# Mutating a minibinder against a DUF4352 domain

The target is a bacterial DUF4352 domain-containing protein.

Target sequence: MIDTNAQGTNEAGVTARVKSVTISDDATVLGVVLSFDSRATNYVELADADTYLSYGDNQRLHLRQIADNPYLRISNGQSLTGELVFPGAIPVDTKEISLVFNDGNEGSDTSAPGLVVTVPLAAQ

Starting binder: SEIERLKTTILILSSIIQTIDAIITELKARGEENSPITLRLEAIELFLRIILEMVRERLKEVKREAAQ

Folding the sequences together gives this model.
């Protein structure tokens, strides 16, 4: 498990913080805090469009749907603390990954906003 | 501009969909999950979500053309 403190925001009012990355033979798991604060809409769905972990050019692991929250809905004024699971393996010496929500959507999209969080994995 | 109109359309559709979703949630809380009104609202929401995705795809296309 790699401790991290990578964070990103978008214009829709989503903040995503990646607290940890655990790389295993069959999955990569990100510990996250996802929050949404907006004056425009009641919720967002952060996994409505393609949502994946990128570890290189066209090297992606897609998010496994969470059974009770398959589109990662976050209500306005709330946060979600949990784990995002990306089945598959990445090289253990990977220096950087990107967490991509709703690939191709605007960061200002009021219900399914895009967001990219770049997560360095190398010490210093 | 067409980009701003598409963004505004996304906002409006999102607001309508979320209003319908709130109504469906209230109906389900009252035990009306299978009532005709609930089923009709679910069909309308699905239709609007398809339209919203079409608008998102058009916005991506227009932005790609503008960047060339």

All structures here are modeled, and every effect on binding is a prediction drawn from them, not a measurement.

## Around the target's Tyr43 and Glu45

What does I17H/R49M do to the starting binder? Its Ile17, on helix 1, grazes the target's Tyr43, while Arg49, on helix 2, hydrogen-bonds to Tyr43 and forms a salt bridge with Glu45, close to the like-charged Arg73. The variant scores below the start, which remains the template, the best design so far. His17 still only grazes Tyr43, and Met49 finds no lasting partner. Losing a positive charge near Glu45 may contribute.

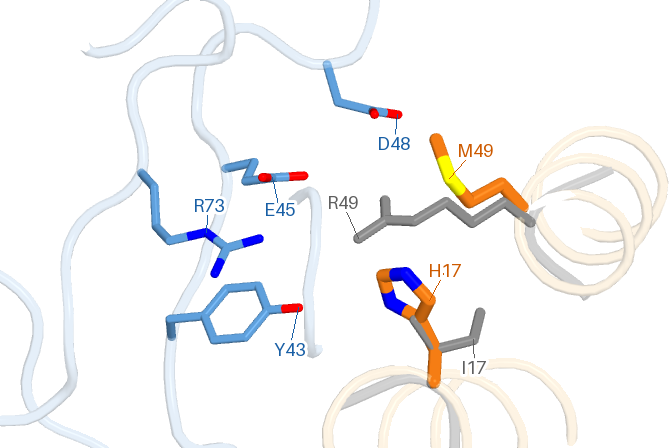
R49M and I17H near the target's Tyr43, Glu45 and Arg73, with old side chains gray, new ones orange and target residues blue. In every panel, a dashed line is a polar contact in that particular model; the description keeps to bonds found in a majority of the models.

And I17V/R49K/K60L? The additional site, Lys60 on helix 2, rests against the target's Gly104. This variant scores level with the template, which is kept. Val17 and Leu60 make only glancing contacts and Lys49 no steady one, so Arg49's particular bonds seem dispensable here, perhaps because lysine preserves the charge.

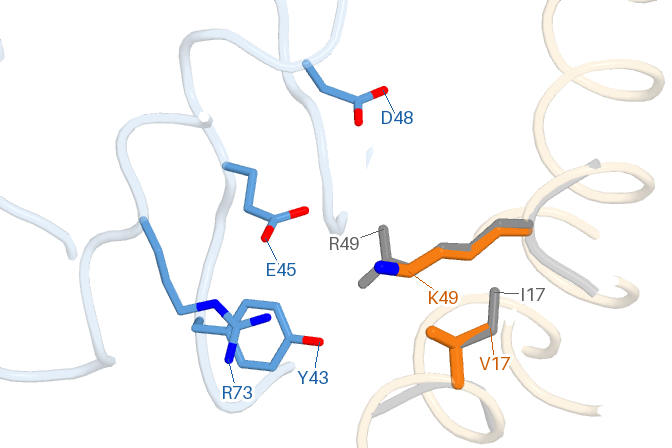
R49K and I17V beside the target's Tyr43, Glu45 and Arg73.

How does I10Q/L11T/R49N fare? Besides Arg49, it replaces two helix 1 residues: Ile10 brushes the target's Asp109 and Thr110, and Leu11 lies against Thr110. The design falls far below the template and has no reliable binding pose. Two hydrophobic side chains and a charge go at once, so the cause is unclear.

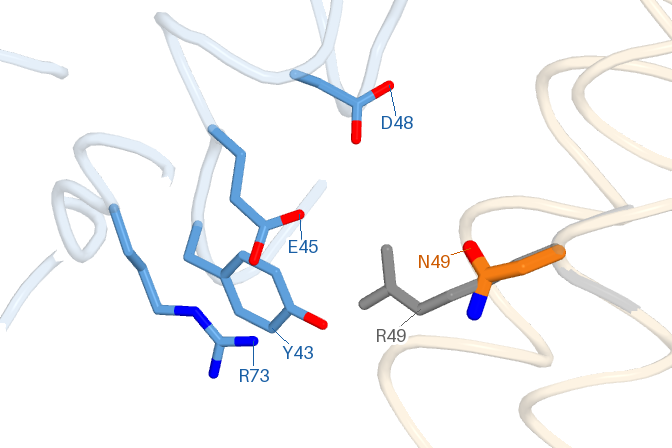
R49N overlaid on the template's pose, near the target's Tyr43 and Glu45.

## The target's loop from Asp103 to Ala112

What happens with L52M/L59V/K60E, all on helix 2? Leu52 skims the target's Ser111, Leu59 leans on Glu106, and Lys60 on Gly104. The variant badly underperforms in silico, and its placement is uncertain. Glu60 would bring negative charge toward a loop already carrying Asp103 and Glu106, making repulsion one plausible cause.

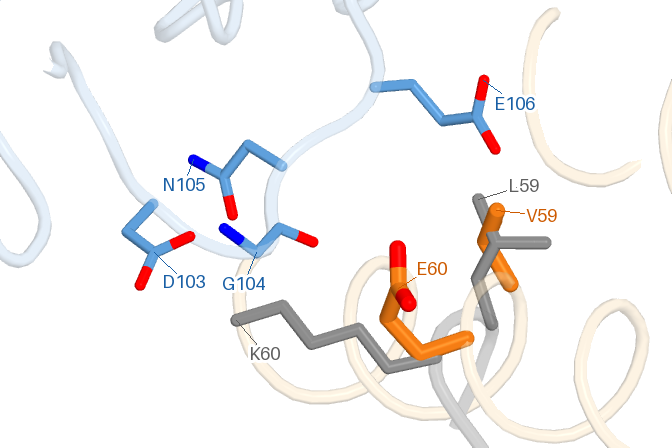
K60E and L59V by the target's Asp103, Gly104 and Glu106.

How does helix 1 respond to I10Y/L11Y/I17M? The binder's Ile10 and Leu11 lie by the target's Thr110, and Ile17 at the edge of Tyr43. The result scores far below the template, with no dependable pose. Two adjacent aromatic rings may be too bulky for this loop.

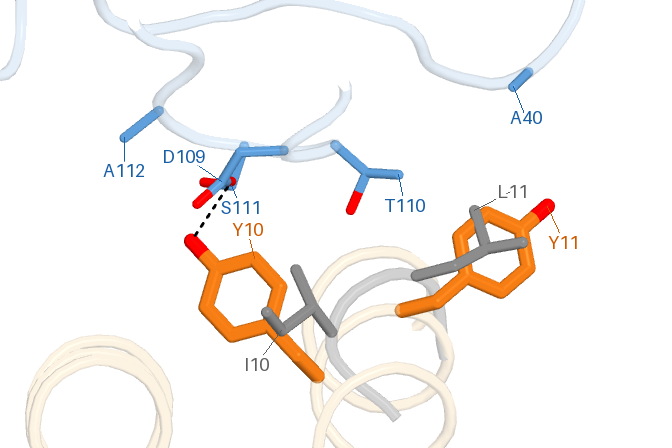
I10Y and L11Y near the target's Asp109, Thr110 and Ser111.

What about S14N/T19A/I37R? Ser14, on helix 1, hydrogen-bonds to the target's Thr110 and Ser111, whereas Thr19 and Ile37 have no regular target partners. This design also underperforms by a wide margin. Yet Asn14 keeps both bonds and adds Asp109, and the other two stay out of contact. The contacts do not explain the drop.

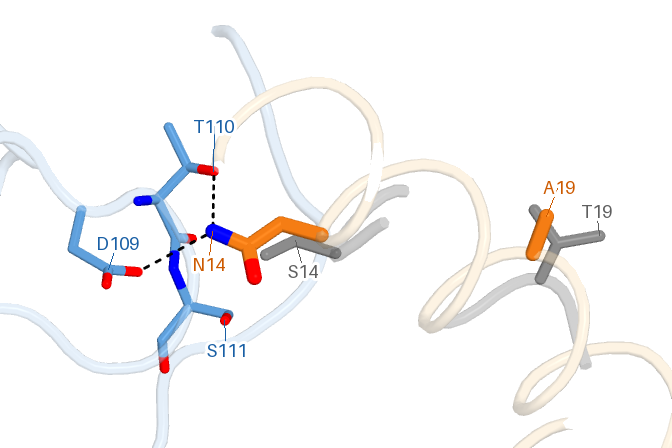
S14N and T19A, with the target's Asp109, Thr110 and Ser111.

## The target's Asp48 and its surroundings

Where does I10V/Q18M/R56Y lead? Alongside the lightly engaged Ile10, it changes Gln18 on helix 1, which nestles against the target's Thr41 and Tyr43 and hydrogen-bonds to the backbone of Asn42 and Tyr43. Arg56, on helix 2, forms salt bridges with Asp48 and Asp109 and a hydrogen bond to Ser111. The variant lands far below the template, without a trustworthy pose. Methionine cannot replace the amide's bonds, nor tyrosine the salt bridges, and either loss could matter.

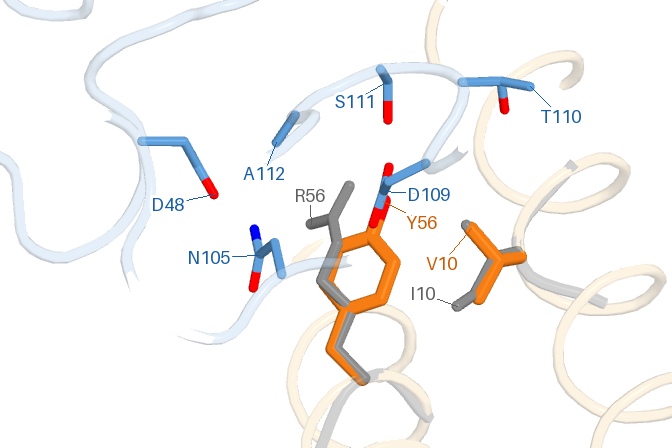
R56Y and I10V overlaid on the template's pose, by the target's Asp48 and Asp109.

What comes of E53D/R56I? The binder's Glu53 sits near the like-charged Asp48, one of the two target aspartates that Arg56 bridges. In silico the pair greatly underperforms, and no convincing pose emerges. Removing the arginine while keeping an acid at 53 probably leaves this negative patch uncompensated.

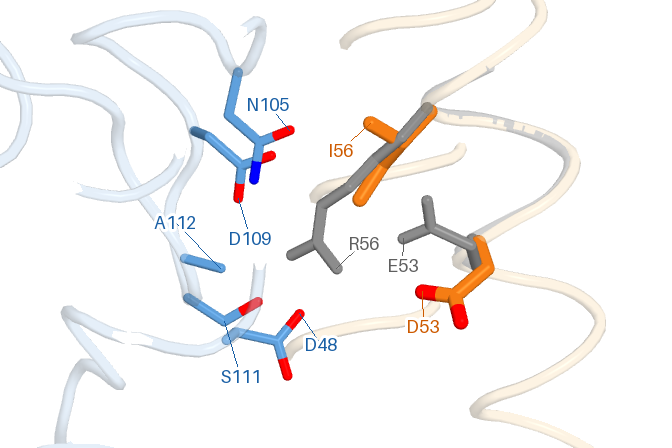
R56I and E53D overlaid on the template's pose, near the target's Asp48 and Asp109.

How does I10T/R49F/L59A compare? Ile10 brushes the target's Asp109 and Thr110, Arg49 pairs with Glu45, and Leu59 lies on Glu106. It scores well below the template and cannot be placed with confidence. Phenylalanine is an unlikely fit among charged residues, though the smaller side chains at 10 and 59 may share the blame.

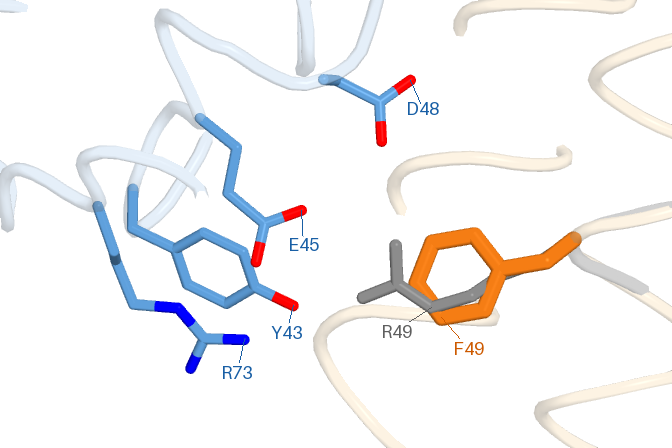
R49F overlaid on the template's pose, among the target's Glu45, Asp48 and Arg73.

## Glu106, Tyr43 and Thr110 of the target

What is the effect of I17Y/L59R/K63E? Ile17 skims the target's Tyr43. On helix 2, Leu59 and Lys63 both press against Glu106, the lysine forming a salt bridge. The variant scores far below the template. Tyr17 now packs against Tyr43, and Arg59 pairs with Glu106 and bonds to the Gly104 backbone, but Glu63 puts a negative charge beside Glu106. That repulsion may outweigh the added contacts.

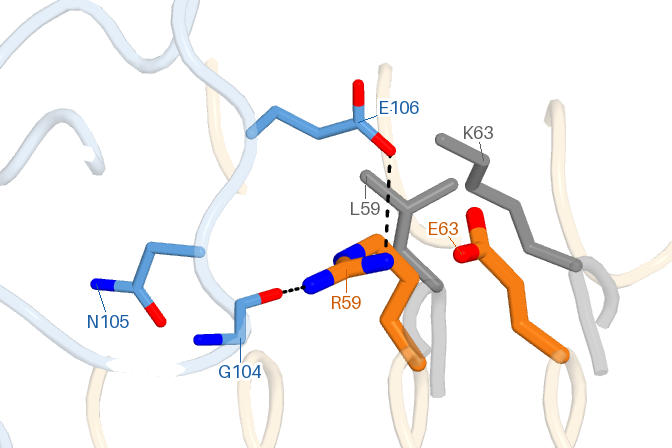
L59R and K63E beside the target's Gly104 and Glu106.

What does L11M/Q18H/R49K bring? Leu11 rests on the target's Thr110, Gln18 bonds to the Asn42 and Tyr43 backbone, and Arg49 reaches Tyr43 and Glu45. It underperforms the template in silico. His18 bonds to Thr41 and Asn42 and packs more widely, while Met11 and Lys49 scarcely reach their partners. Since R49K was tolerated earlier, the lost bond to the Tyr43 backbone is one candidate cause.

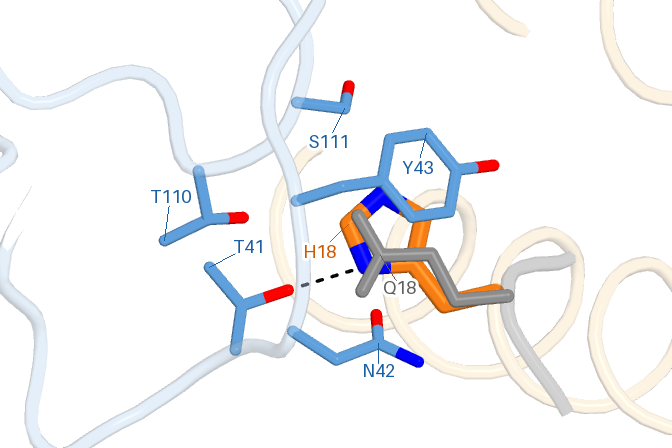
Q18H with the target's Thr41, Asn42, Tyr43 and Ser111.

And S14Y/D21Q? Ser14 bonds to the target's Thr110 and Ser111, while Asp21, further along helix 1, bonds to Tyr43 and pairs with Arg73. This design drops far below the template and lacks a reliable pose. Tyrosine may crowd the space serine occupied, and neutral glutamine gives up the salt bridge.

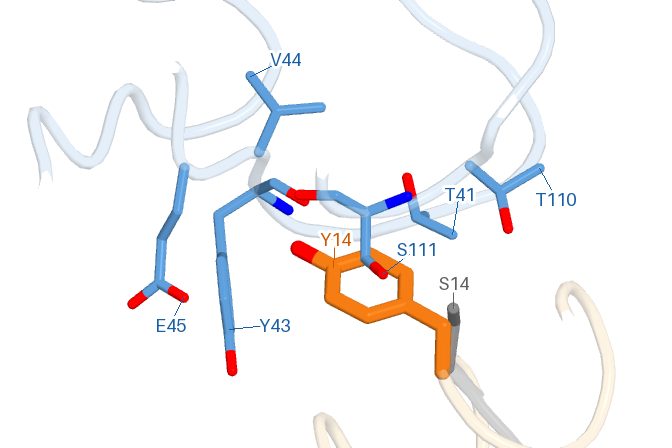
S14Y overlaid on the template's pose, near the target's Tyr43, Thr110 and Ser111.

How does I10Y/L59A turn out? Ile10 has only slight contact with the target's Asp109 and Thr110, and Leu59 lies against Glu106. The pair underperforms heavily in silico, again with an uncertain pose. Both mutations appeared in earlier low-scoring variants, but never alone, so crowding at 10 and lost packing at 59 both remain possible.

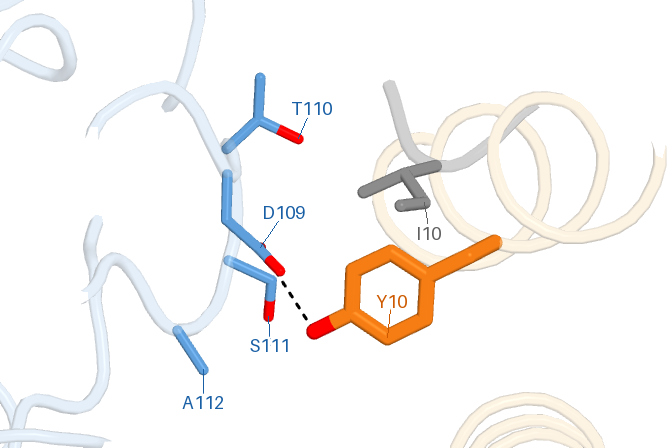
I10Y next to the target's Asp109, Thr110 and Ser111.

What follows from K7R/L11A/E53H? Lys7, on helix 1, lies against the target's Glu106 and forms a salt bridge with it. Leu11 rests on Thr110, and Glu53 is near Asp48. The variant scores above the template and takes its place, carrying all three mutations forward. Arg7 keeps the salt bridge, Ala11 only grazes Thr110, and His53 has no steady partner. Relief of repulsion with Asp48 is a plausible reason, though no variant isolates it.

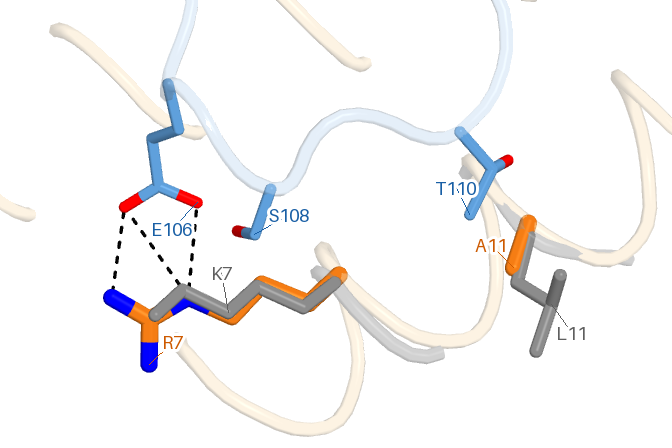
K7R and L11A near the target's Glu106 and Thr110.

What does Q18F/R49K do to this new template? Gln18 still bonds to the target's Asn42 and Tyr43 backbone, and Arg49 pairs with Glu45. The design scores below the template. Phe18 spreads across Thr41, Asn42, Tyr43, Thr110 and Ser111 but forms no hydrogen bonds, and Lys49 loses Glu45 while remaining near Arg73. Broader packing apparently does not make up for the lost polar contacts.

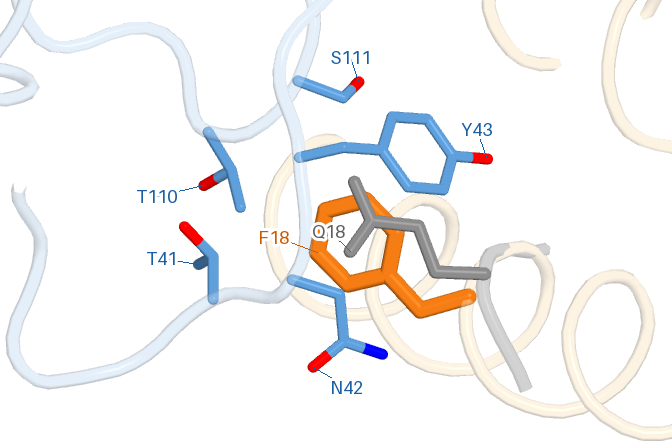
Q18F amid the target's Thr41, Asn42, Tyr43, Thr110 and Ser111.

What about S14N/I17Q? In this template, Ser14 bonds only to the target's Ser111, and Ile17 grazes Tyr43. The pair outperforms the template in silico, and both mutations are carried forward. Asn14 bonds to Asp109 and Thr110, and Gln17 to Ser111. The binder's Gln18 also gains Ser111 and Arg49 adds Asp48 and Tyr71, while Arg56 loses its Ser111 bond. Amides, which both donate and accept hydrogen bonds, seem to suit this polar loop. The earlier drop with S14N may therefore reflect its companions or the different template.

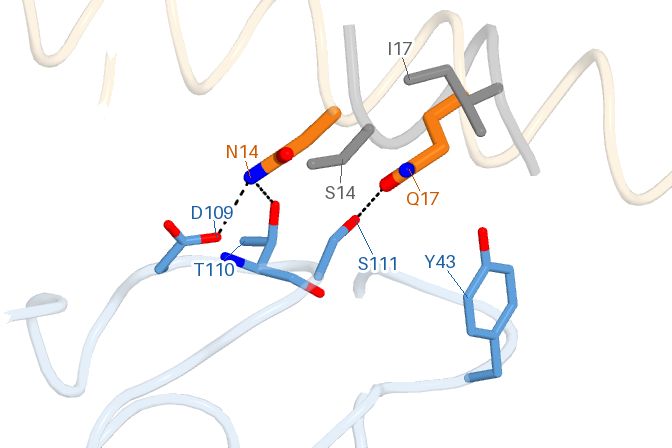
S14N and I17Q with the target's Asp109, Thr110 and Ser111.

## The interface and its margins

Does T19A/R58M/V62A make a difference? The binder's Thr19, on helix 1, and Arg58 and Val62, on helix 2, have no steady contact with the target. The variant scores on a par with the template and is not adopted. The replacements likewise stay out of contact, which probably explains the tie.

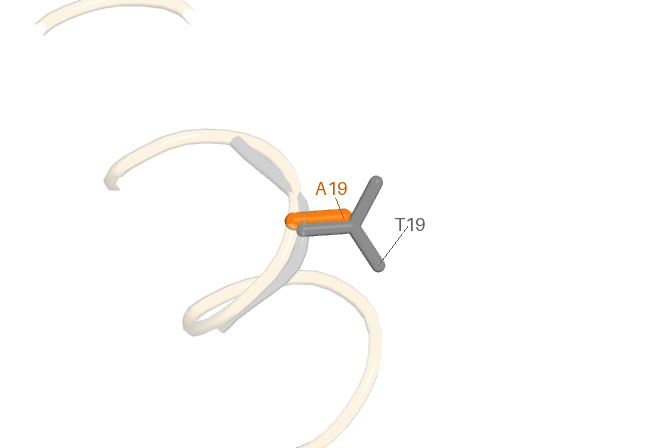
T19A, with no target residue near enough to be drawn.

And L27G/L48F/I51S? The binder's Leu27, on helix 1, and Leu48 and Ile51, on helix 2, also lack target partners. The design scores about the same, so the template stays. None of the new residues engages the target, and Gln17's bond to Ser111 disappears without evident cost, suggesting that this bond is not essential.

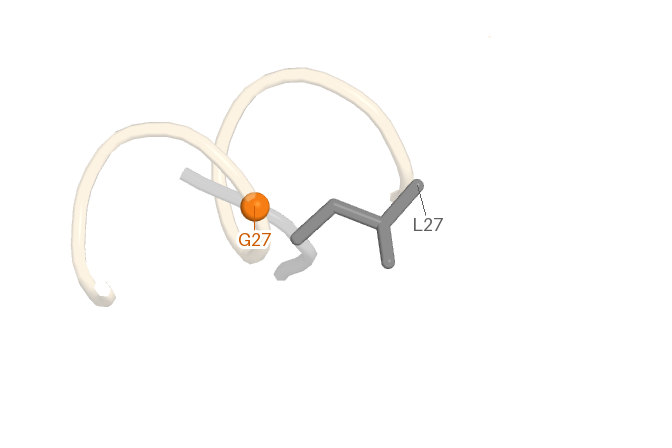
L27G, too far from the target for any of its residues to appear.

What results from I10V/Q17R/K63R? Ile10 brushes the target's Asp109, Gln17 bonds to Ser111, and Lys63 pairs with Glu106. The variant underperforms the template in silico. Val10 still brushes Asp109, and Arg63 keeps Glu106 and adds the Gly104 backbone. Arg17 pairs with Glu45 but approaches the like-charged Arg73, while the binder's Gln18 loses Ser111 and Leu59 loses Glu106. That repulsion and those losses may offset the gains.

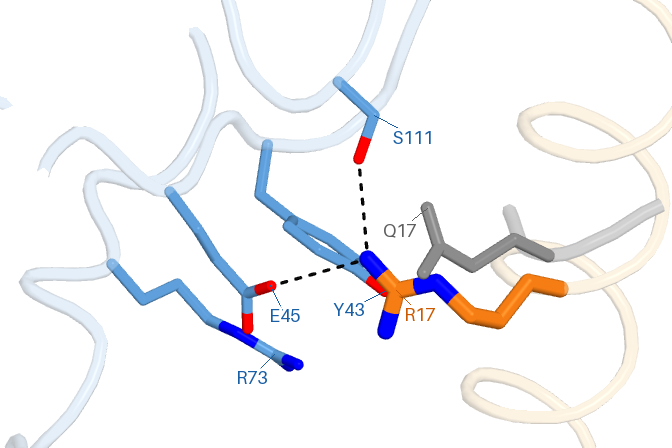
Q17R among the target's Tyr43, Glu45, Arg73 and Ser111.

## What the target asks of a binder

The best design overall carries K7R/L11A/S14N/I17Q/E53H. It scores far above the start, and its interface is predicted with confidence.

Final binder: SEIERLRTTIAILNSIQQTIDAIITELKARGEENSPITLRLEAIELFLRIILHMVRERLKEVKREAAQ

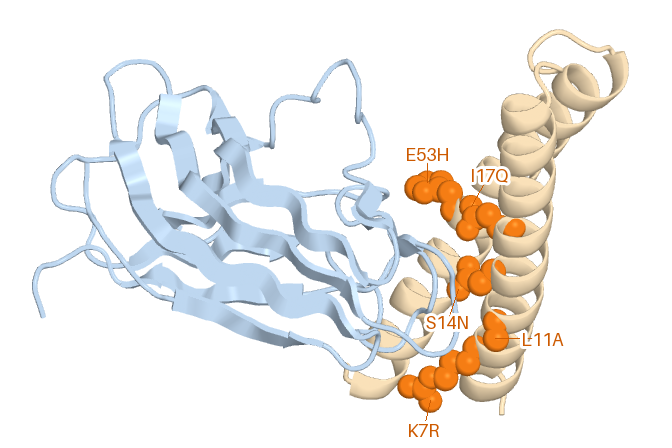
The final complex, with the target pale blue, the binder pale orange and side chains that differ from the start as orange spheres.

The predictions favor a polar, largely positive binding face, although mutations always came in groups and individual roles are inferred. On helix 1, they favor amides at 14, 17 and 18 to hydrogen-bond with the target's Asp109 to Ser111 stretch and the Asn42 and Tyr43 backbone. Asp21 answers the target's Arg73, and alanine suffices at 11.

The target's acids appear to call for basic partners: binder Arg7 and Lys63 for Glu106, Arg49 for Glu45 and Asp48, and Arg56 for Asp48 and Asp109. The binder's Leu59 packs against Glu106, while Lys60 bonds to Asn105 and the Asp103 backbone.

The modeled outcomes argue against acids at binder positions 53, 60 and 63, aromatic rings at 10, 11, 14, 17 and 18, and loss of the positive charge at 49 or 56.